# Tuning a nanobody against the ribonuclease VapC

The target is VapC from Actinomycetes, a ribonuclease of the kind found in bacterial toxin-antitoxin systems. The site is a mostly helical surface, with a leucine-rich patch bordered by charged and polar side chains.

Target sequence: MIALDASVLIAVLRSADPHHDAALGVFERDDEFVAHTLTLAEVLTGAVRTGQDQELVDLFTRLGIQELGRLENEALRLARLRAETPLKLPDCCVLLAAESQLAALATFDARLAATAAGRGVSVIGG

Starting nanobody: QVQLQESGGGLVQAGGSLRLSCAASGNTSSSDLMGWYRQAPGKEREFVAAITRSGKTWYADSVKGRFTISRDNAKNTVYLQMNSLKPEDTAVYYCASIPDFYWGQGTQVTVSS

Here is the predicted structure of the unmutated complex.
Amino acid sequence: MIALDASVLIAVLRSADPHHDAALGVFERDDEFVAHTLTLAEVLTGAVRTGQDQELVDLFTRLGIQELGRLENEALRLARLRAETPLKLPDCCVLLAAESQLAALATFDARLAATAAGRGVSVIGG
Amino acid sequence: QVQLQESGGGLVQAGGSLRLSCAASGNTSSSDLMGWYRQAPGKEREFVAAITRSGKTWYADSVKGRFTISRDNAKNTVYLQMNSLKPEDTAVYYCASIPDFYWGQGTQVTVSS
């Protein structure tokens, strides 16, 4: 199982992104994918504005991306991550998704990658 | 900046087969994700299949085992082989260059019972 950061989702969606080929490589793995609700909302905002949101949702479903639903004590768990790490809340959501699901974490953000690795999470892309 | 031209649509009886083609021109990258979507009258456009440059594929559940997406990177062409066609496959089929969602004009597929 692989928890997805917005940087990976954005890169796969933007053909000009310098990480585009690496992002495609993440989705070519024989694995399952999960993303936090806020991570997906962040990525979908542009498609909503262009009227292509349903097409992008359909694609994410077919890529095997599962939305991580409400977690027990989520507010407190996010607050602890925010207080104990240099990460801002959006990245804390990604790290929480990885830790709660015992998943690897896919990201191109060096600070998120280093923080996750320091907490014993396997990092892809990093 | 990508131009897509679909072909191969038509009228076919249930149980029949069609092969759709999508020729891409312009700024085509072999790293682009290519796909097929379809739109039936009165419905939203829906995902059918997608393929990466390396040949990894995804399918909608409604077409798995019946449809095969493939690509010829040398020709910048994507194919959709549609077998065991059903009346509910009747739609305009659109080729898409993902993630920018450049669309072709569409090709009509009509499956009669």
């Amino acid at each position: 199982m692989i928890a997805l950061d917005a940087s990976v989702l954005i890169a796969v969606l933007r053909s000009a992104d310098p990480h585009h080929d690496a992002a495609l490589g993440v989705f070519e793995r024989d694995d399952e994918f999960v993303a936090h609700t806020l991570t997906l909302a962040e990525v979908l905002t542009g498609a909503v504005r262009t009227g292509q949101d349903q097409e992008l949702v359909d694609l994410f479903t077919r890529l095997g991306i599962q939305e991580l639903g409400r977690l027990e004590n989520e507010a407190l768990r996010l607050a602890r991550l925010r207080a104990e790490t240099p990460l801002k809340l959006p990245d804390c959501c990604v790290l929480l998704a990885a830790e709660s699901q015992l998943a690897a974490l896919a990201t191109f953000d060096a600070r998120l990658a280093a923080t996750a690795a320091g907490r014993g999470v396997s990092v892809i892309g990093g | 900046q990508v131009q897509l031209q679909e072909s191969g649509g038509g009228l076919v009886q249930a149980g029949g087969s069609l092969r759709l083609s999508c020729a891409a021109s312009g700024n085509t990258s072999s790293s682009d994700l290519m796909g097929w979507y379809r739109q039936a009258p009165g419905k939203e456009r829906e995902f059918v299949a997608a393929i990466t440059r390396s040949g990894k594929t995804w399918y909608a559940d409604s077409v798995k085992g019946r449809f095969t997406i493939s690509r010829d990177n040398a020709k910048n062409t994507v194919y959709l082989q549609m077998n065991s066609l059903k009346p509910e496959d009747t739609a305009v089929y659109y080729c898409a260059s993902i993630p920018d969602f450049y669309w072709g004009q569409g090709t009509q597929v009509t499956v009669s019972s």

All structures here are models, and every effect on binding is an estimate that has not been checked by experiment. Numbering runs sequentially along each chain and follows no antibody scheme. Mutations are always in the nanobody, and each mutant is built on and compared with the current lead, the best design so far.

## The CDR loops and the hydrophobic patch

T52N+S54T, in CDR2, comes out behind in the prediction. In the starting design, T52 and S54 both hydrogen-bond to target E28, and T52 also rests against it. Asparagine and threonine can still donate hydrogen bonds, yet the mutant has no reliable docking geometry. Shape may matter as much as polarity here, though either mutation could be responsible.

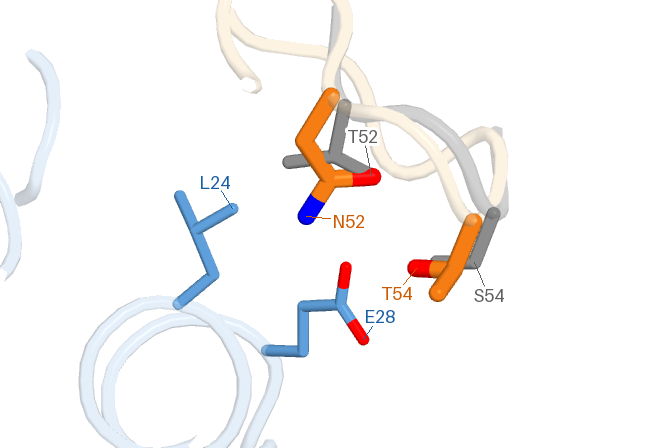
T52N+S54T laid onto the earlier design's pose near target L24 and E28, with old side chains gray, new ones orange and target residues blue. These views use one predicted model apiece and draw its polar contacts as dashes; the text counts only contacts that most of the models share.

P99Q, in CDR3, is expected to reduce affinity. The proline nestles against target V12, L13, R14 and H20, whereas the glutamine mutant cannot be placed with confidence. A flexible, polar side chain is probably a poor substitute for a compact ring that also stiffens the loop.

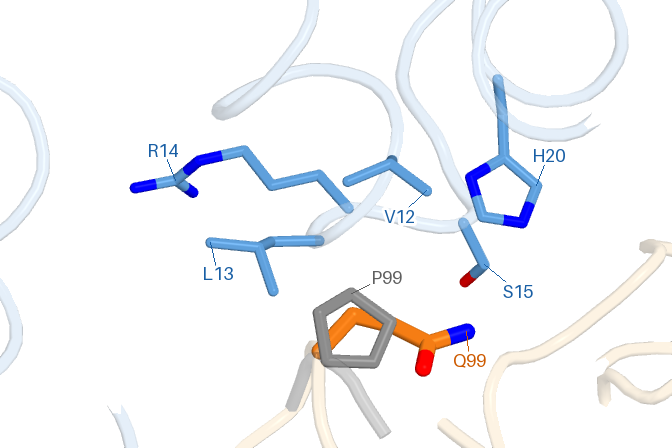
P99Q beside target V12, L13, R14, S15 and H20.

The calculation disfavors S31H+L33I, in CDR1. S31 has no consistent partner, while L33 lies against target L59. Isoleucine stays hydrophobic but branches closer to the backbone, and histidine adds bulk. With the mutant's placement uncertain, neither can be singled out.

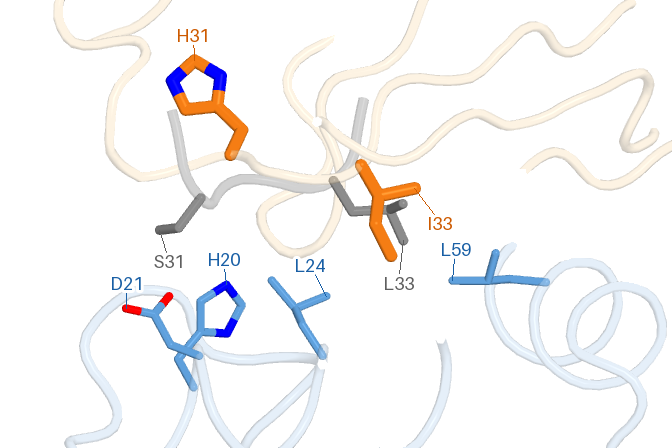
S31H+L33I with target H20, D21, L24 and L59.

S54E, in CDR2, is predicted to be advantageous and becomes the current lead. The serine's hydrogen bond to target E28 gives way to a carboxylate close to that same acidic residue. Like charges should repel, so the contacts do not explain the gain.

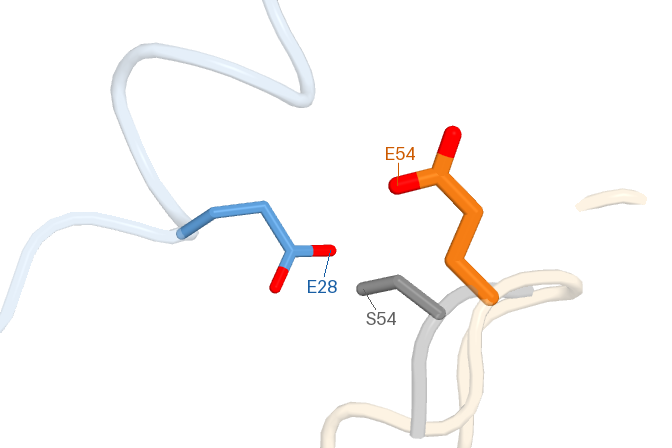
S54E next to target E28.

S30N+L33V, in CDR1, is predicted to be tolerated, with no clear change, and is not carried forward. Residue 30 only grazes target S15 as either serine or asparagine. L33, now just brushing target L59, becomes a valine that sits against target L13, and binder P99 picks up contact with target R14. A smaller hydrophobic residue seems able to find an alternative partner.

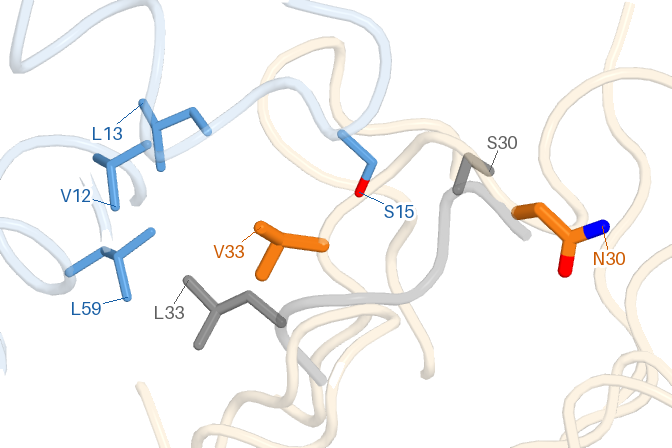
S30N+L33V among target V12, L13, S15 and L59.

## The framework face and its neighboring loops

A50H, in the framework, comes out far behind in the prediction. The alanine makes only glancing contact with target L59, and with histidine no dependable complex emerges. Light contact need not mean spare room: an imidazole ring may simply be too large or too polar for this spot.

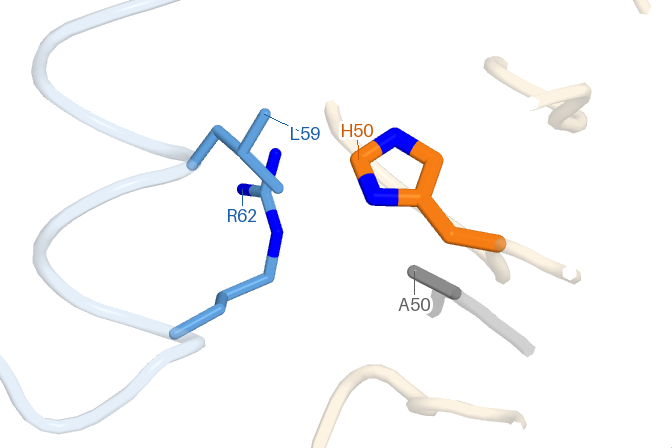
A50H near target L59 and R62.

D32F, in CDR1, is predicted to be damaging. The aspartate lies against target H20 and hydrogen-bonds to it. A phenylalanine side chain cannot make that bond, and the mutant's binding mode is unresolved. Despite the leucines nearby, this position appears to suit a small polar group.

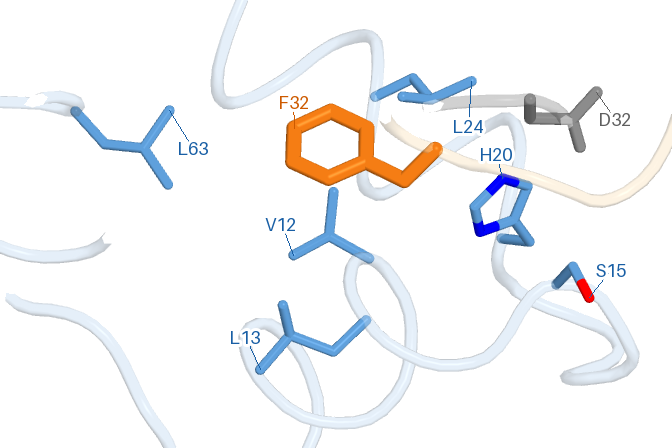
D32F with target V12, L13, S15, H20, L24 and L63.

D32P+W58Y, spanning CDR1 and CDR2, is strongly disfavored by the calculation. It removes both the aspartate that bonds to target H20 and the tryptophan that covers target R62 and L63, leaving no trustworthy pose. Proline restricts the backbone and tyrosine offers less aromatic surface, so both could contribute.

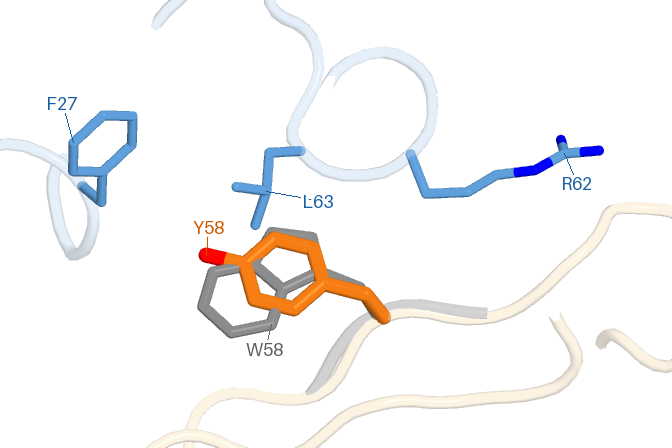
The W58Y mutation beside target F27, R62 and L63.

S30R+L33A, in CDR1, is expected to lower affinity. Residue 30 merely swaps a faint contact with target S15 for one with R14. Residue 33 leaves target L59 to touch L13 and form a backbone hydrogen bond with it. Elsewhere, binder R53 reaches target S15, and binder E54 bonds to target H20 while approaching the like-charged D21. Binder K56 and W58 lose their packing on target E28 and R62, respectively. This suggests a shift of CDR2 that costs more than the new contacts return.

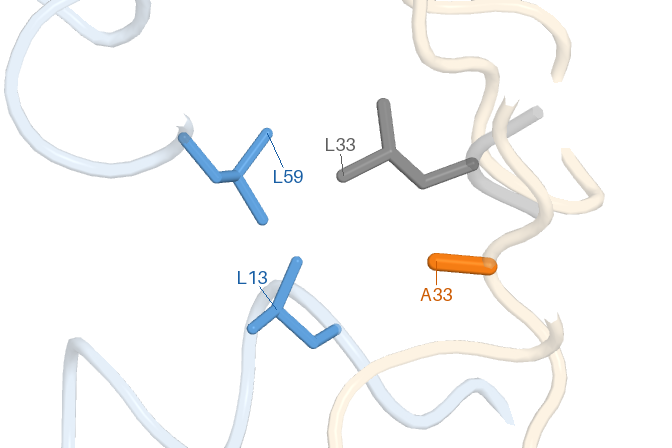
The L33A mutation with target L13 and L59.

The prediction puts K56N+W58Y, in CDR2, far behind. K56 lies along target E28 and forms a salt bridge with target D30, while W58 rests on target R62 and L63. Asparagine lacks lysine's reach and charge, and the mutant finds no convincing orientation. Both mutants containing W58Y fare badly, which casts suspicion on it, but it is never tested alone.

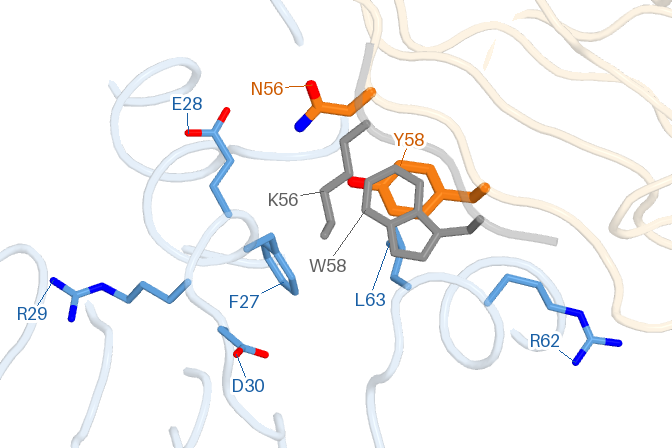
K56N+W58Y with target F27, E28, R29, D30, R62 and L63.

## The polar rim around target S15, D21 and E28

T28S+S29R, in CDR1, comes out far ahead in the prediction, and both mutations join S54E in the current lead. Neither original residue has a steady partner, nor does the new S28, but binder R29 forms a salt bridge with target D21. Binder S30 gains a hydrogen bond to target S15, and binder D32 settles against target L24, although it also nears the like-charged D21. The arginine's reach to an acidic residue is the likeliest explanation, but T28S may contribute.

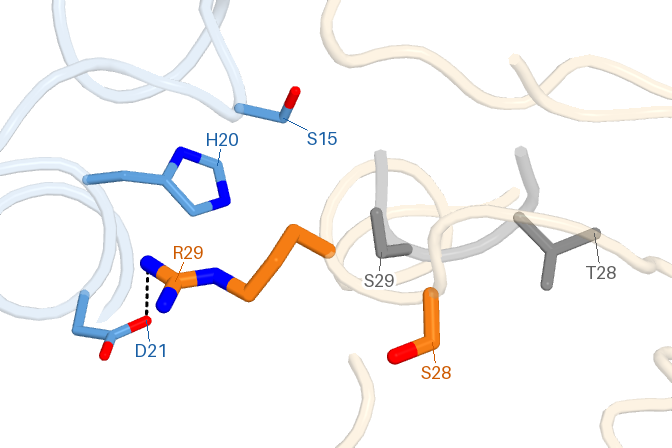
T28S+S29R near target S15, H20 and D21.

R29N+D100G, in CDR1 and CDR3, is expected to reduce affinity sharply. Asparagine loses the salt bridge to target D21. Glycine keeps the backbone hydrogen bond to target L13 but drops the bonds D100 makes to target S15, including to its backbone. Binder S30 also lets go of S15, so the cost plausibly reflects the loss of a polar network shared by both loops.

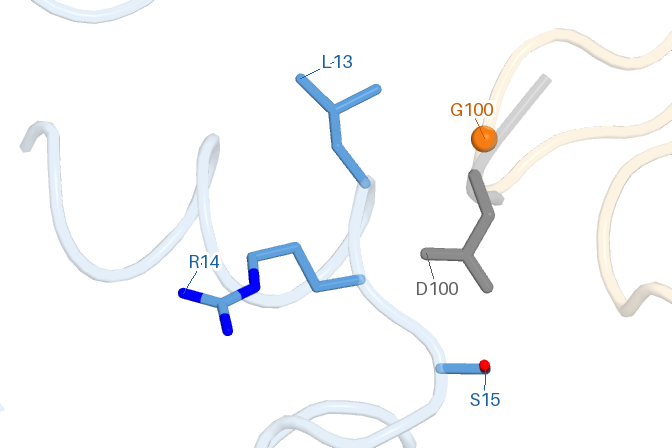
The D100G mutation beside target L13, R14 and S15.

S30T+T52S, in CDR1 and CDR2, is predicted to be very damaging. T30 lacks the serine's hydrogen bond to target S15, while S52 still bonds to target E28 but no longer packs against it. Binder D32 moves away from target L24 and D21, binder P99 trades target H20 for L13, and binder D100 gains a salt bridge with target R14. Adding one methyl group and removing another is apparently enough to rearrange the fit.

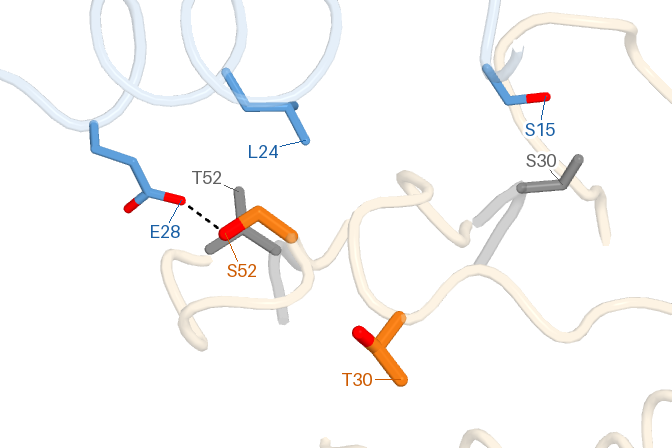
S30T+T52S with target S15, L24 and E28.

The calculation favors S31L+E54H, in CDR1 and CDR2, and both mutations pass into the current lead. Where E54 only leans on target E28, histidine also hydrogen-bonds to it and removes a negative charge from its vicinity. L31, like the serine before it, has no steady contact. Binder R29 and F47 gain packing on target H20 and D58, respectively, while binder K56 loses hydrogen bonds to the backbone of target F27 and R29. Histidine offers the clearer chemical rationale, but its share of the gain is not isolated.

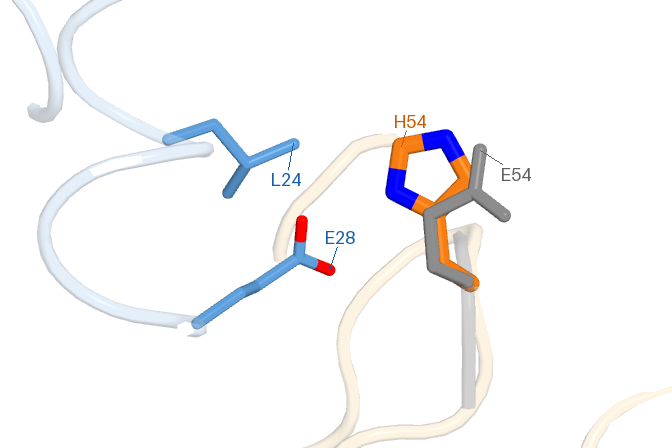
The E54H mutation next to target L24 and E28.

N27Y+R29S, in CDR1, falls far behind in the prediction. N27 only skims target S15, but binder R29 stretches across target S15 and H20 and pairs with D21. Serine has neither the length nor the charge for this, and the modeled complex becomes unreliable. Both mutants that replace the arginine lose heavily, though each carries another mutation.

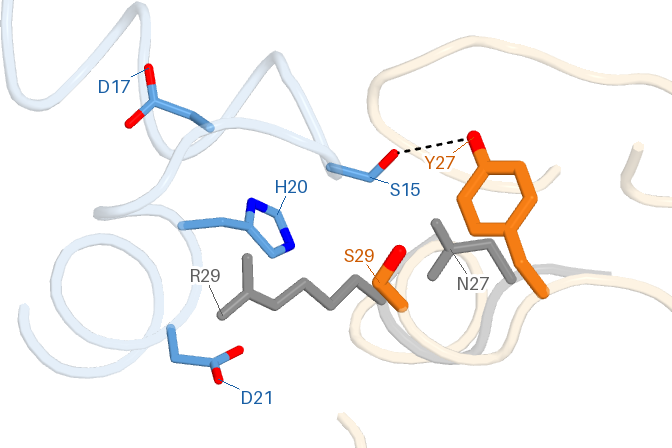
N27Y+R29S with target S15, D17, H20 and D21.

T52D, in CDR2, is disfavored by the calculation. Aspartate keeps the threonine's packing against target L24 and E28, but replaces the hydrogen bond to E28 with a nearby like charge, a likely source of the penalty. Binder D32 and W58 also lose contact with target L24 and R62, respectively. New hydrogen bonds from binder R29 to the backbone of target S15 and D17, and a salt bridge from binder R53 to target D21, do not compensate.

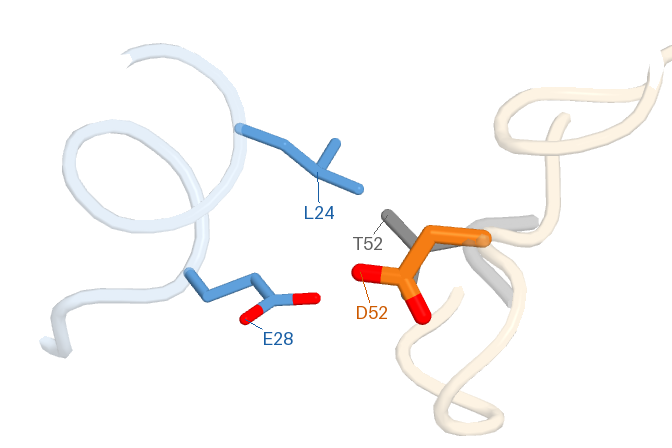
T52D beside target L24 and E28.

## CDR3 between the target's loop and helix

D100G+F101D is predicted to be severely damaging. D100 hydrogen-bonds to target L13 and S15, and F101 lies against target Q52, E55 and L56. The mutant cannot be positioned with any certainty. Glycine removes a hydrogen-bonding side chain, and aspartate would put a negative charge near target E55 in place of an aromatic ring, so either could hurt.

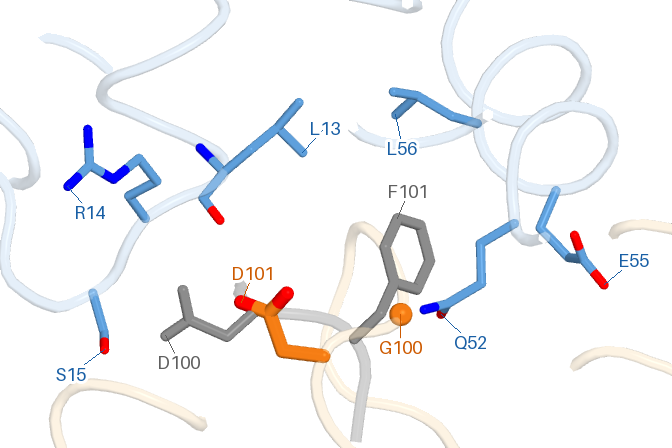
D100G+F101D laid onto the earlier design's pose, with target L13, R14, S15, Q52, E55 and L56.

## The whole interface

The best design overall carries T28S+S29R+S31L+S54H relative to the start. It comes out far ahead of the starting nanobody in the prediction, and its interface is modeled with confidence.

Its sequence: QVQLQESGGGLVQAGGSLRLSCAASGNSRSLDLMGWYRQAPGKEREFVAAITRHGKTWYADSVKGRFTISRDNAKNTVYLQMNSLKPEDTAVYYCASIPDFYWGQGTQVTVSS

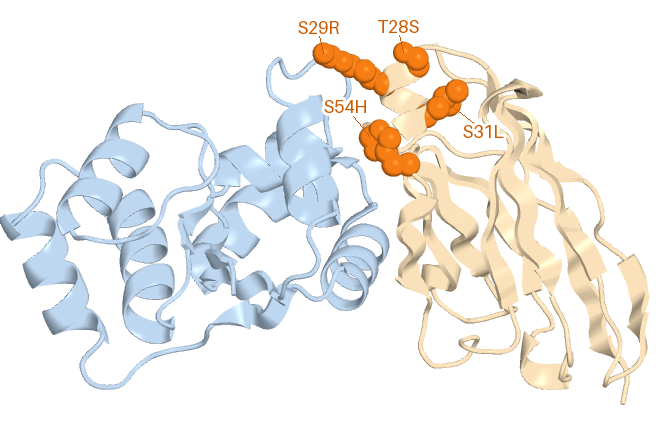
The final complex, with the target pale blue, the binder pale orange and side chains that differ from the start as orange spheres.

Along the polar rim, the predictions favor a long, positive side chain at binder position 29 for target D21, serine at 30 and aspartate at 100 for target S15, and aspartate at 32 for target H20. Target E28 is best served by residues that both pack and donate a hydrogen bond, here binder T52 and H54, with K56 alongside.

For packing, the favored designs keep binder P99 against target S15 and H20, and the aromatic W58 and F101 against the helical surface running from target Q52 to L63. Binder I98 covers target L59. Framework residues Y37, F47 and W103 add aromatic contacts, and binder R45 and D61 form salt bridges with target E55 and R62, respectively. Neither I98 nor these framework residues are probed by mutation.

The predictions argue against bulk at binder position 50, a large hydrophobe at 32, an acid at 52 and a flexible polar residue at 99. Less directly, the paired mutations warn against shortening binder R29 or K56, stripping the side chain from D100, shrinking W58 or F101, or assuming that serine and threonine are interchangeable at 30 and 52.